The target is a fibronectin type-III domain-containing protein from Actinomycetota.

Target sequence: MLVPPTKPTVALTKSRATISWQFPVGATTPSAFVIERKSGNAWVTVGEVAADKRTFATTVRALGGSAGKSVTVRVVATLGDQRAESPSTTARVPRR

Starting antibody Fv, with its heavy chain (HC) and light chain (LC) each numbered sequentially: VH: DVQLKQSGPGLVQPSQSLSITCTVSGFSLTTSNIHWVRQSPGKGLEWLGVINYLGIAQYNAAFISRLTISKDNSKSQVFFKMNSLQANDTGIYYCGRNAVYNPIGYWGQGTSVTVSS VL: DIQMTQTTSSLSASLGDRVTISCRASQDVKKYLNWYQQKPDGTVKLLIYYANNLQSGVPSRFSGSGSGTDYSLTISNLEQEDIATYFCQQYHLDPETFGGGTKLEIK

The predicted pose of the binder on its target:
């Protein structure tokens, strides 16, 4: 059974974002990790990285963010038709 | 064995800063996340923030204006500093290491903090 | 914020009993829920993570169940050492939040 990644940590500057997570050693290896952001009631794909990666760099704009507002993200392990979604993390974009 | 040992003052005057050092053993700060939680009579248990294995901190929005979490990996120490304490900040403050799928698998012994009027 | 409610603040039971402690979330927490034990001396220990997974070193008489907004911790064959306060915690959405606790007493 595919297991979810851990709750990610999000580092934000006014323009850049780094999302980091962990995955248990010995668990079923996913084919990829997909990074998603919350948009209203839906989740939108921001990027995808190989199964050996634990970080993803992007922009505040790609996460749907702007100064002083919050962004919500999760990391999804995928393998074939299986998806395992991490808990969500919300972080506030710096004002300046 | 995994251990988290906390130090810091027990009595703080209003408007002053609280500093707690969490010294860890049995694991590396480069592979673990360290959370901070407090327990107060008025609000029970509250999550305050986390510093991850990469040194990136995230904070509960209610505390972000006055809380800083940092670490020194080579000394196995995590530093908690909270400014502008008031009486309702009285409580027990804990550091804790994540387990695989949860935020806090192993807890420090707690630091009792009293903010005198 | 997601509010976690443990409506039973205190529970009294006999040795050997089976007890169930309930926790309700203000919205779906998708099984991102932990259970903790706080002993009278203040020491805290993780019991259950991701709703129903037993933490290493925790006796098998502890179990977790639930989904959505409703979760439970069950202690079977209650022992004297189980005198403690039990807290649920969600980590689905920030900020992570805790229930108010259920104090278990042995009569």
């Amino acid at each position: 059974m595919l297991v979810p990644p851990t709750k990610p940590t999000v580092a934000l500057t006014k323009s850049r974002a780094t999302i980091s997570w962990q995955f248990p050693v010995g668990a079923t290896t996913p084919s990829a990790f997909v990074i998603e952001r919350k948009s209203g009631n839906a989740w939108v794909t921001v990027g995808e990285v190989a199964a050996d990666k634990r970080t993803f760099a992007t922009t505040v704009r790609a996460l749907g963010g702007s100064a002083g507002k919050s962004v919500t993200v999760r990391v999804v392990a995928t393998l074939g038709d299986q998806r395992a979604e991490s808990p969500s993390t919300t972080a506030r974009v710096p004002r300046r | 064995d995994v251990q988290l040992k906390q130090s810091g003052p027990g009595l703080v005057q209003p408007s002053q800063s609280l500093s707690i050092t969490c010294t860890v053993s049995g694991f590396s700060l480069t592979t673990s996340n360290i959370h901070w939680v407090r327990q107060s009579p008025g609000k029970g248990l509250e999550w305050l923030g986390v510093i991850n294995y990469l040194g990136i901190a995230q904070y509960n929005a209610a505390f972000i204006s006055r809380l800083t979490i940092s670490k020194d990996n080579s000394k196995s120490q995590v530093f908690f500093k909270m400014n502008s304490l008031q009486a309702n900040d009285t409580g027990i403050y804990y550091c804790g290491r994540n387990a695989v799928y949860n935020p806090i698998g192993y807890w420090g012994q707690g630091t009792s903090v009293t903010v005198s009027s | 914020d997601i509010q976690m409610t443990q409506t039973t603040s205190s529970l009294s039971a006999s040795l050997g009993d089976r007890v169930t402690i309930s926790c309700r979330a203000s919205q779906d927490v998708k099984k991102y829920l932990n259970w903790y034990q706080q002993k009278p001396d203040g020491t805290v220990k993780l019991l259950i993570y991701y709703a129903n997974n037993l933490q290493s070193g925790v006796p098998s008489r502890f179990s977790g169940s639930g989904s959505g907004t409703d979760y439970s911790l069950t202690i079977s064959n209650l022992e004297q050492e189980d005198i403690a306060t039990y807290f649920c915690q969600q980590y689905h959405l920030d900020p992570e939040t805790f229930g108010g606790g259920t104090k278990l007493e042995i009569k």

Every structure and every change in binding described here is a computed prediction, not a measurement.

## HC Tyr53Arg

HC Tyr53, in CDR-H2, hydrogen-bonds to the backbone of target Trp21 and rests against the neighbouring Gln22, both in a loop. With arginine in its place, the variant's predicted grip on the target is looser than before. The model cannot settle on a pose, so there are no new contacts to read. A flexible, charged chain is probably a poor substitute for a rigid ring, and the starting design remains the template.

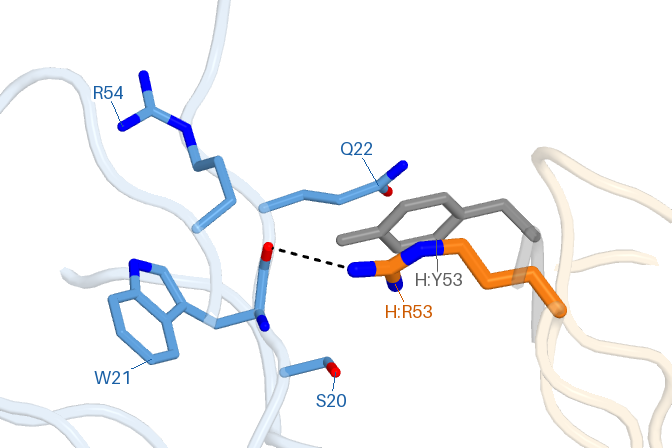
HC Tyr53Arg near target Ser20, Trp21, Gln22 and Arg54, with the old side chain in gray, the new one in orange and the target's residues in blue. Dashes in these pictures mark polar contacts in a single prediction; a bond that most other predictions lack is treated as absent in the text.

## HC Tyr101Phe

This edit removes the hydroxyl from HC Tyr101, a CDR-H3 residue lying against target Val3, Pro4 and Pro24. All told, the variant is predicted to bind about as well as the template. Phenylalanine keeps Val3 and Pro24 but lets go of Pro4, while LC Asp94 picks up contact with target Thr89 and Thr90. The ring seems sufficient for this nonpolar patch. The edit is not kept.

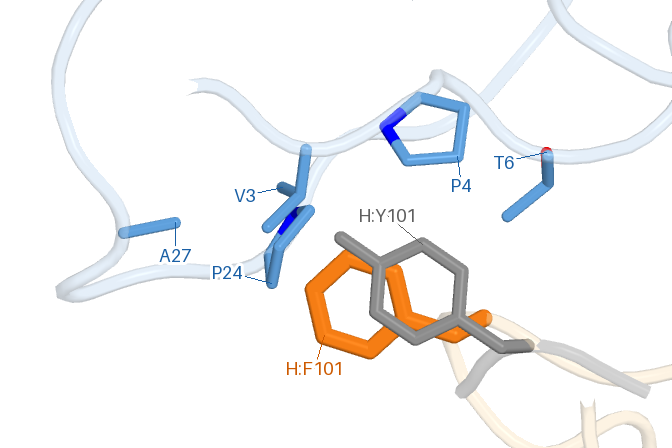
HC Tyr101Phe with target Val3, Pro4, Thr6, Pro24 and Ala27.

## HC Asn52Leu

HC Asn52 in CDR-H2 touches target Thr9 and hydrogen-bonds to Ser20, both strand residues. Compared with the template, leucine here produces looser predicted binding, and no reliable pose emerges. A bulkier, purely nonpolar side chain may sit badly beside these hydroxyl-bearing residues. Asparagine stays.

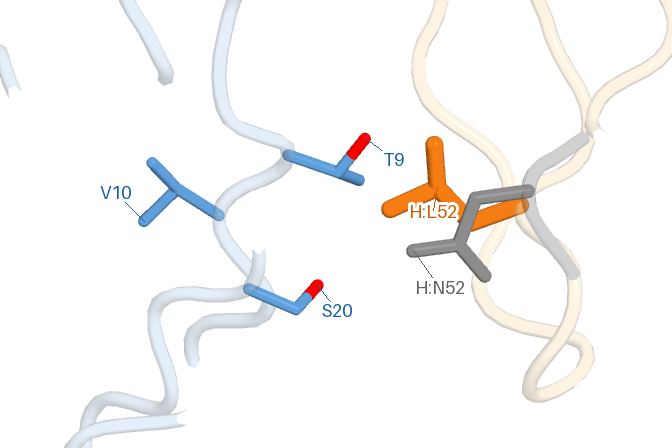
HC Asn52Leu, overlaid on the earlier design's pose, with target Thr9, Val10 and Ser20.

## LC Tyr91Arg

LC Tyr91 in CDR-L3 lies against target Pro87, and its backbone hydrogen-bonds to target Lys7. The predicted outcome of changing it to arginine is a loss, with the antibody's placement left uncertain. Aromatic rings are good partners for proline, and the edit trades one for a positive charge near Lys7. Either change could be responsible, and the template is unchanged.

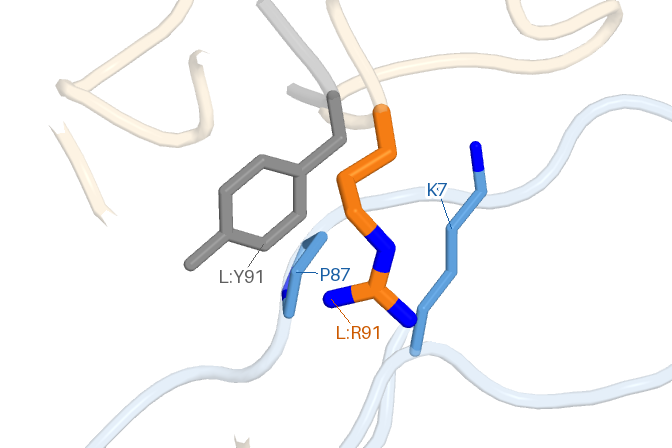
LC Tyr91Arg with target Lys7 and Pro87.

## HC Tyr53Leu

Leucine now replaces the tyrosine that meets target Trp21 and Gln22. In the model, this seems to diminish affinity, and the complex has no trustworthy pose. Leucine offers neither a flat face nor a hydrogen-bonding group, which suggests that hydrophobic bulk alone does not satisfy this site. The edit is dropped.

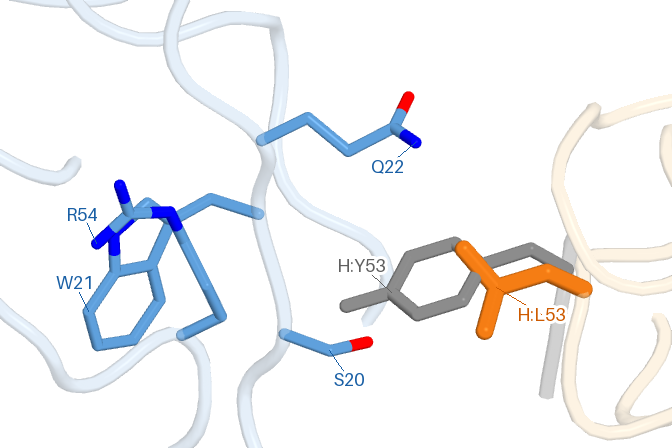
HC Tyr53Leu, laid onto the earlier design's pose, with target Ser20, Trp21, Gln22 and Arg54.

## HC Leu54Arg

HC Leu54 in CDR-H2 only grazes target Ser20 and Thr55. The arginine variant's grip is predicted to be looser than the template's, and its docking is unresolved. Such light contacts do not explain the loss. Repulsion from target Arg54, next to Thr55, is one possibility, though without a pose it is only a guess. Leucine is retained.

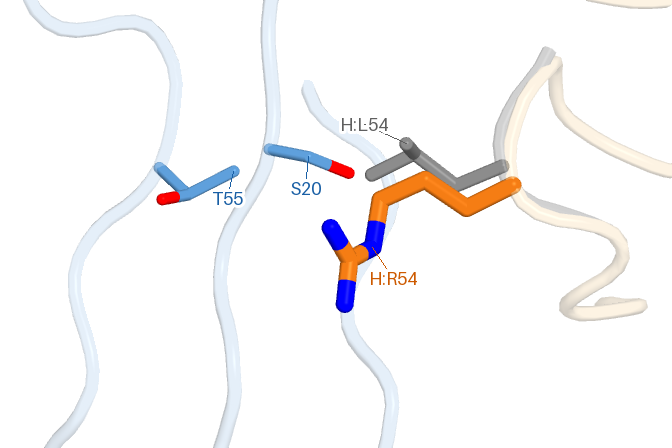
HC Leu54Arg, superimposed on the earlier design's pose, with target Ser20 and Thr55.

## HC Gln58Asn

HC Gln58 in CDR-H2 sits against target Thr9 and hydrogen-bonds to the backbone of Val10, along a strand. Asparagine has the same amide on a stalk one methylene shorter. All told, this variant is predicted to bind far more strongly, and it becomes the template.

HC Asn58 keeps both interactions, and the framework residue HC Ile64 now reaches target Arg92. The shorter side chain may let the heavy chain settle closer to the target, with less flexibility to give up in forming the same hydrogen bond. The contacts alone hardly account for so large a gain.

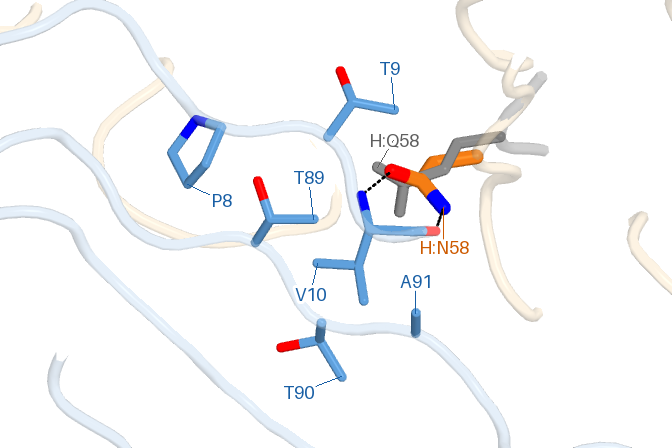
HC Gln58Asn with target Pro8, Thr9, Val10, Thr89, Thr90 and Ala91.

## HC Tyr53Val

In the new template, HC Tyr53 still bonds to the target's Trp21 backbone and leans on Gln22. Valine in this position produces much looser predicted binding. It makes no consistent contact with the target, and its neighbours suffer too: HC Asn52 loses its hydrogen bond to target Ser20, and HC Ile56 and HC Asn58 come away from Thr9. The tyrosine apparently helps seat the whole CDR-H2 loop, so it stays.

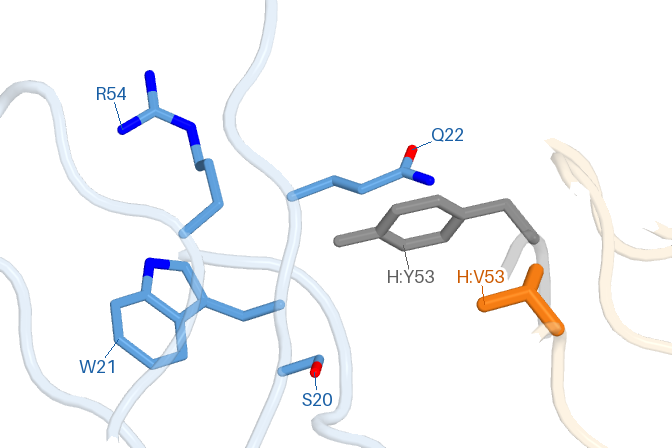
HC Tyr53Val with target Ser20, Trp21, Gln22 and Arg54.

## HC Tyr53Met

Methionine is a longer, more pliable replacement for the ring beside target Trp21 and Gln22. Against the template, the computed outcome is a large loss. HC Met53 merely brushes Gln22, the Trp21 bond is gone, and the same neighbouring contacts with target Ser20 and Thr9 disappear as with valine. Extra reach does not appear to make up for the missing ring and hydroxyl. The variant is set aside.

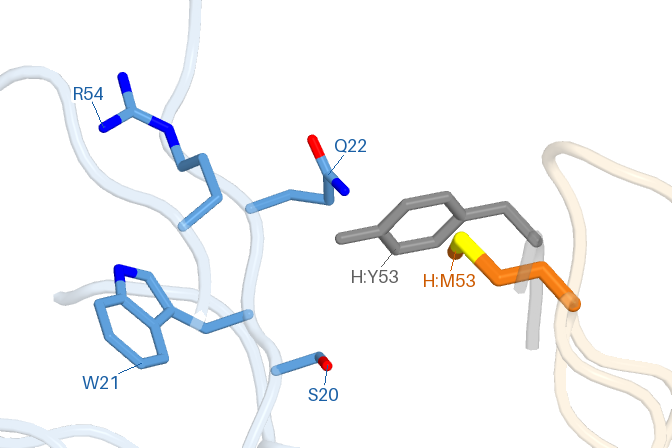
HC Tyr53Met with target Ser20, Trp21, Gln22 and Arg54.

## HC Tyr53His

Here a smaller, polar ring takes the place of the tyrosine at target Trp21 and Gln22. The prediction is that it diminishes affinity, though less severely than valine or methionine. Histidine makes only glancing contact with Gln22 and none with Trp21, but the rest of CDR-H2 keeps its contacts. A ring may be enough to support the loop even when it is too short to reach the target's backbone. The template keeps tyrosine.

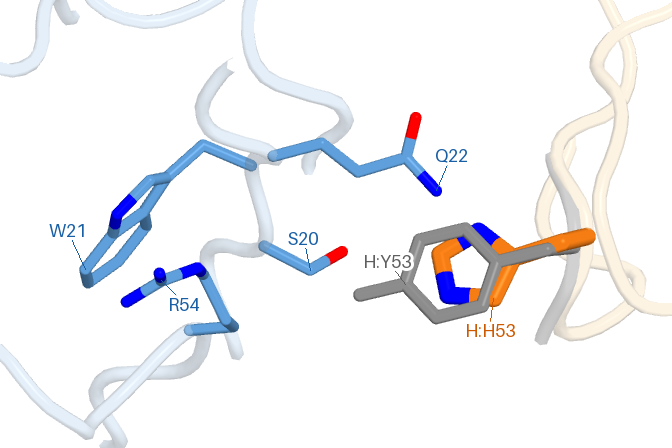
HC Tyr53His with target Ser20, Trp21, Gln22 and Arg54.

## HC Tyr53Asn

Asparagine puts a small amide where tyrosine bonds to target Trp21 and covers Gln22. This variant's modelled grip is far looser than the template's. HC Asn53 scarcely reaches Gln22, and although HC Asn52 gains a hydrogen bond to target Thr9, both HC Ile56 and HC Asn58 lose their contact with that threonine. Polarity without the ring's length and shape seems to be of little use, and the edit is discarded.

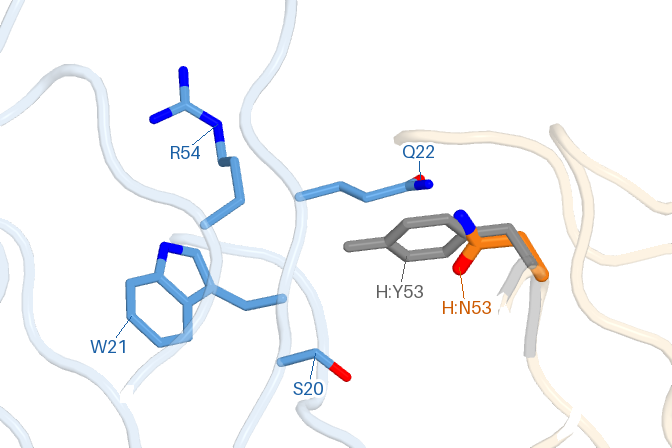
HC Tyr53Asn with target Ser20, Trp21, Gln22 and Arg54.

## HC Tyr101Phe with HC Asn58 present

This edit recurs on the current template, where HC Tyr101 rests on target Pro24. All told, the model sees no real difference in binding. Phenylalanine touches target Val3 instead, exchanging one nonpolar partner for another. In both backgrounds, then, the hydroxyl looks dispensable, but removing it brings no advantage and the template stands.

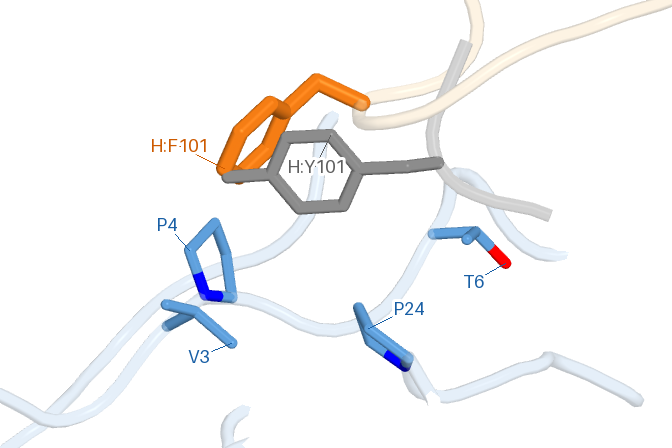
HC Tyr101Phe with target Val3, Pro4, Thr6 and Pro24.

## LC Asp94Asn

LC Asp94 in CDR-L3 forms a salt bridge with target Lys7 and hydrogen-bonds to the backbone of Thr90. Asparagine, nearly the same shape but neutral, produces far looser predicted binding than the template, and the model can no longer place the antibody with confidence. Because the size hardly changes, the lost negative charge is the likely cause. LC Glu96, which also pairs with Lys7 in the starting design, evidently cannot compensate. Aspartate is retained.

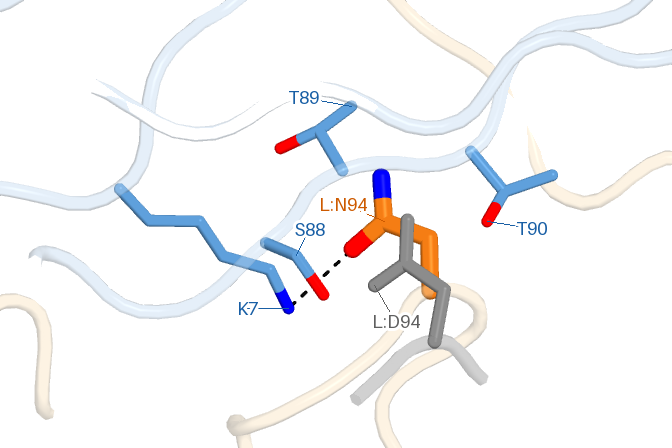
LC Asp94Asn with target Lys7, Ser88, Thr89 and Thr90.

## HC Tyr53Phe

Phenylalanine preserves the ring that lies on target Gln22 and removes only the hydroxyl that bonds to the Trp21 backbone. The predicted outcome, relative to the template, is a loss. The Gln22 contact survives, as do the neighbouring CDR-H2 contacts, but the hydrogen bond is gone. This is the cleanest evidence that the hydroxyl itself contributes, while the heavier losses with valine, methionine and asparagine suggest that the ring does too. The edit is not adopted.

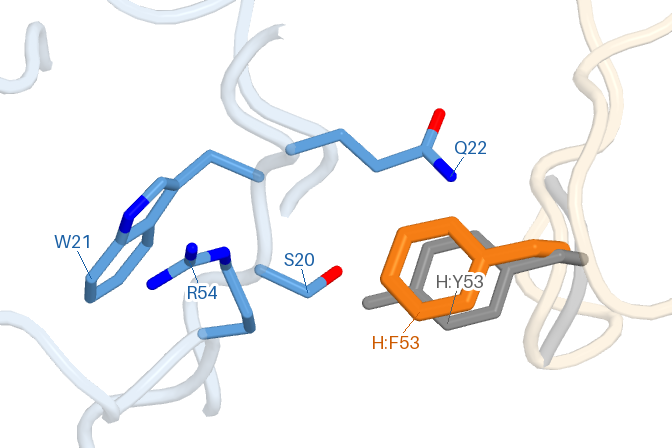
HC Tyr53Phe with target Ser20, Trp21, Gln22 and Arg54.

## LC His92Met

LC His92 in CDR-L3 pairs with target Ser88 through a hydrogen bond between their backbones. Methionine here seems to leave predicted affinity intact. The pairing persists, and the binder's backbone gains a further bond to Ser88. Elsewhere, HC Asn52 bonds to target Thr9, and LC Lys30 comes close to the like-charged target Arg74. An interaction made by the main chain can survive a change of side chain, which probably explains the tolerance. Histidine stays in the template.

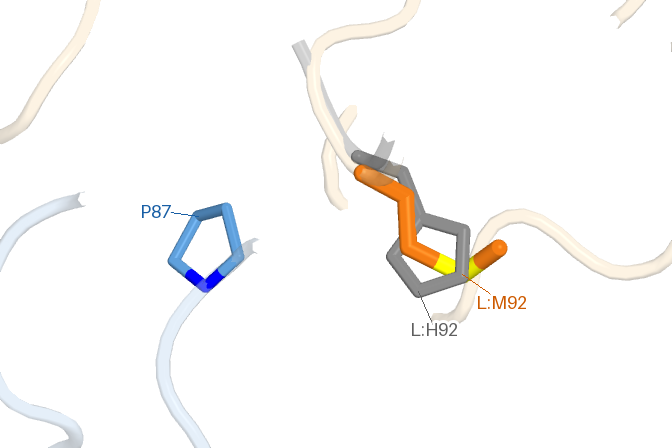
LC His92Met with target Pro87.

## LC Leu93Ser

LC Leu93, the next residue in CDR-L3, has only marginal contact with target Ser88. The serine variant's predicted grip is tighter than before, and it becomes the template. Serine touches Ser88 just as lightly, and the only new feature is LC Lys30 approaching target Arg74, which should if anything be unfavorable. The contacts therefore do not explain the gain. A small polar residue may simply suit this spot better than a leucine with little to bury itself against.

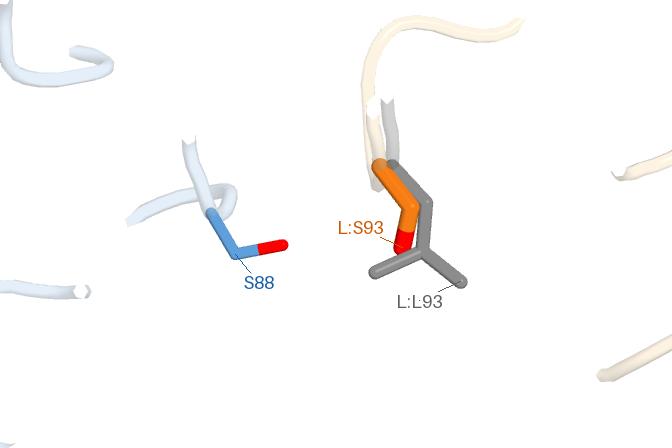
LC Leu93Ser with target Ser88.

## HC Val100Ser

HC Val100 in CDR-H3 nestles against target Gln22 and Pro24. All told, the serine variant is expected to bind much as the template does. Serine has no lasting contact with the target, but HC Asn102 now touches target Thr6 and hydrogen-bonds to the backbone of Lys7. These new interactions may offset the lost nonpolar contact. The edit is not carried forward.

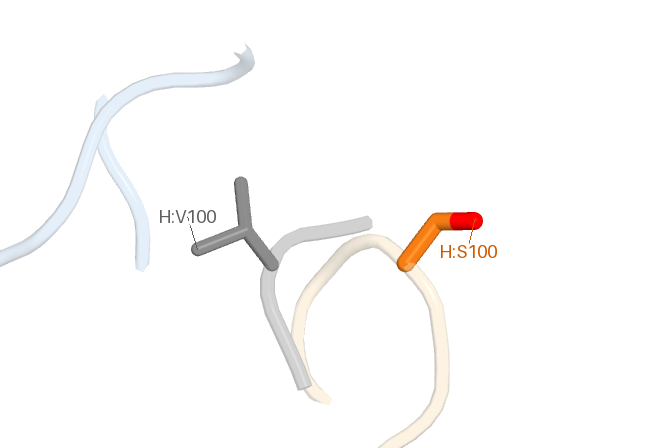
HC Val100Ser, with the old binder laid onto the new pose and no target residue close enough to be drawn.

## HC Asn52Ser

HC Asn52 lies against target Thr9 and hydrogen-bonds to Ser20. Shortening it to serine produces tighter predicted binding than the template, and the edit is kept. HC Ser52 holds on to Thr9 but gives up the Ser20 bond, so that bond is evidently not essential, and no new contact explains the gain. Together with the loss for leucine, the result suggests a cramped, polar site where a smaller side chain fits more easily.

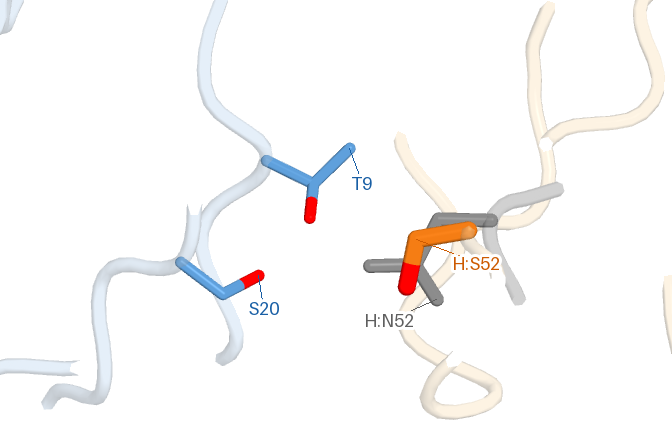
HC Asn52Ser with target Thr9 and Ser20.

## The resulting design

The best design of the run carries HC Asn52Ser + HC Gln58Asn + LC Leu93Ser. It is predicted to bind far more strongly than the starting antibody, and its interface is modelled with confidence.

Final sequence: VH: DVQLKQSGPGLVQPSQSLSITCTVSGFSLTTSNIHWVRQSPGKGLEWLGVISYLGIANYNAAFISRLTISKDNSKSQVFFKMNSLQANDTGIYYCGRNAVYNPIGYWGQGTSVTVSS VL: DIQMTQTTSSLSASLGDRVTISCRASQDVKKYLNWYQQKPDGTVKLLIYYANNLQSGVPSRFSGSGSGTDYSLTISNLEQEDIATYFCQQYHSDPETFGGGTKLEIK

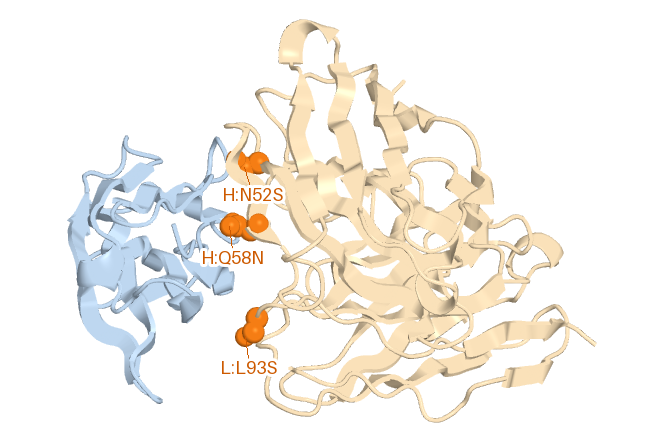
The whole final complex, with the target in pale blue, the binder in pale orange and the side chains that differ from the start as orange spheres.

## What this target wants

The predictions favor keeping a tyrosine at HC 53, with its ring on target Gln22 and its hydroxyl at the Trp21 backbone, and a negative charge at LC 94 facing target Lys7. LC Glu96 shares that lysine, though it is not tested. Along the target's Thr9 and Val10 strand, they favor compact polar residues: serine at HC 52, and at HC 58 an asparagine that keeps the backbone hydrogen bond. Serine is also preferred to leucine at LC 93, for less evident reasons.

Aromatic rings cover the target's prolines, with LC Tyr91 and the untested LC Tyr32 at Pro87, and HC Tyr101 near Val3 and Pro24, where phenylalanine serves about equally well. There is also latitude at LC 92, which binds through its backbone, and at HC 100, where serine is tolerated.

The predictions argue against replacing HC Tyr53, even with another ring, against neutralizing LC Asp94, and against leucine at HC 52. Arginine fares poorly at HC 53, HC 54 and LC 91, each near a basic target residue. Every predicted gain in this run comes from a smaller, polar side chain beside the main anchors, with the anchors themselves left in place.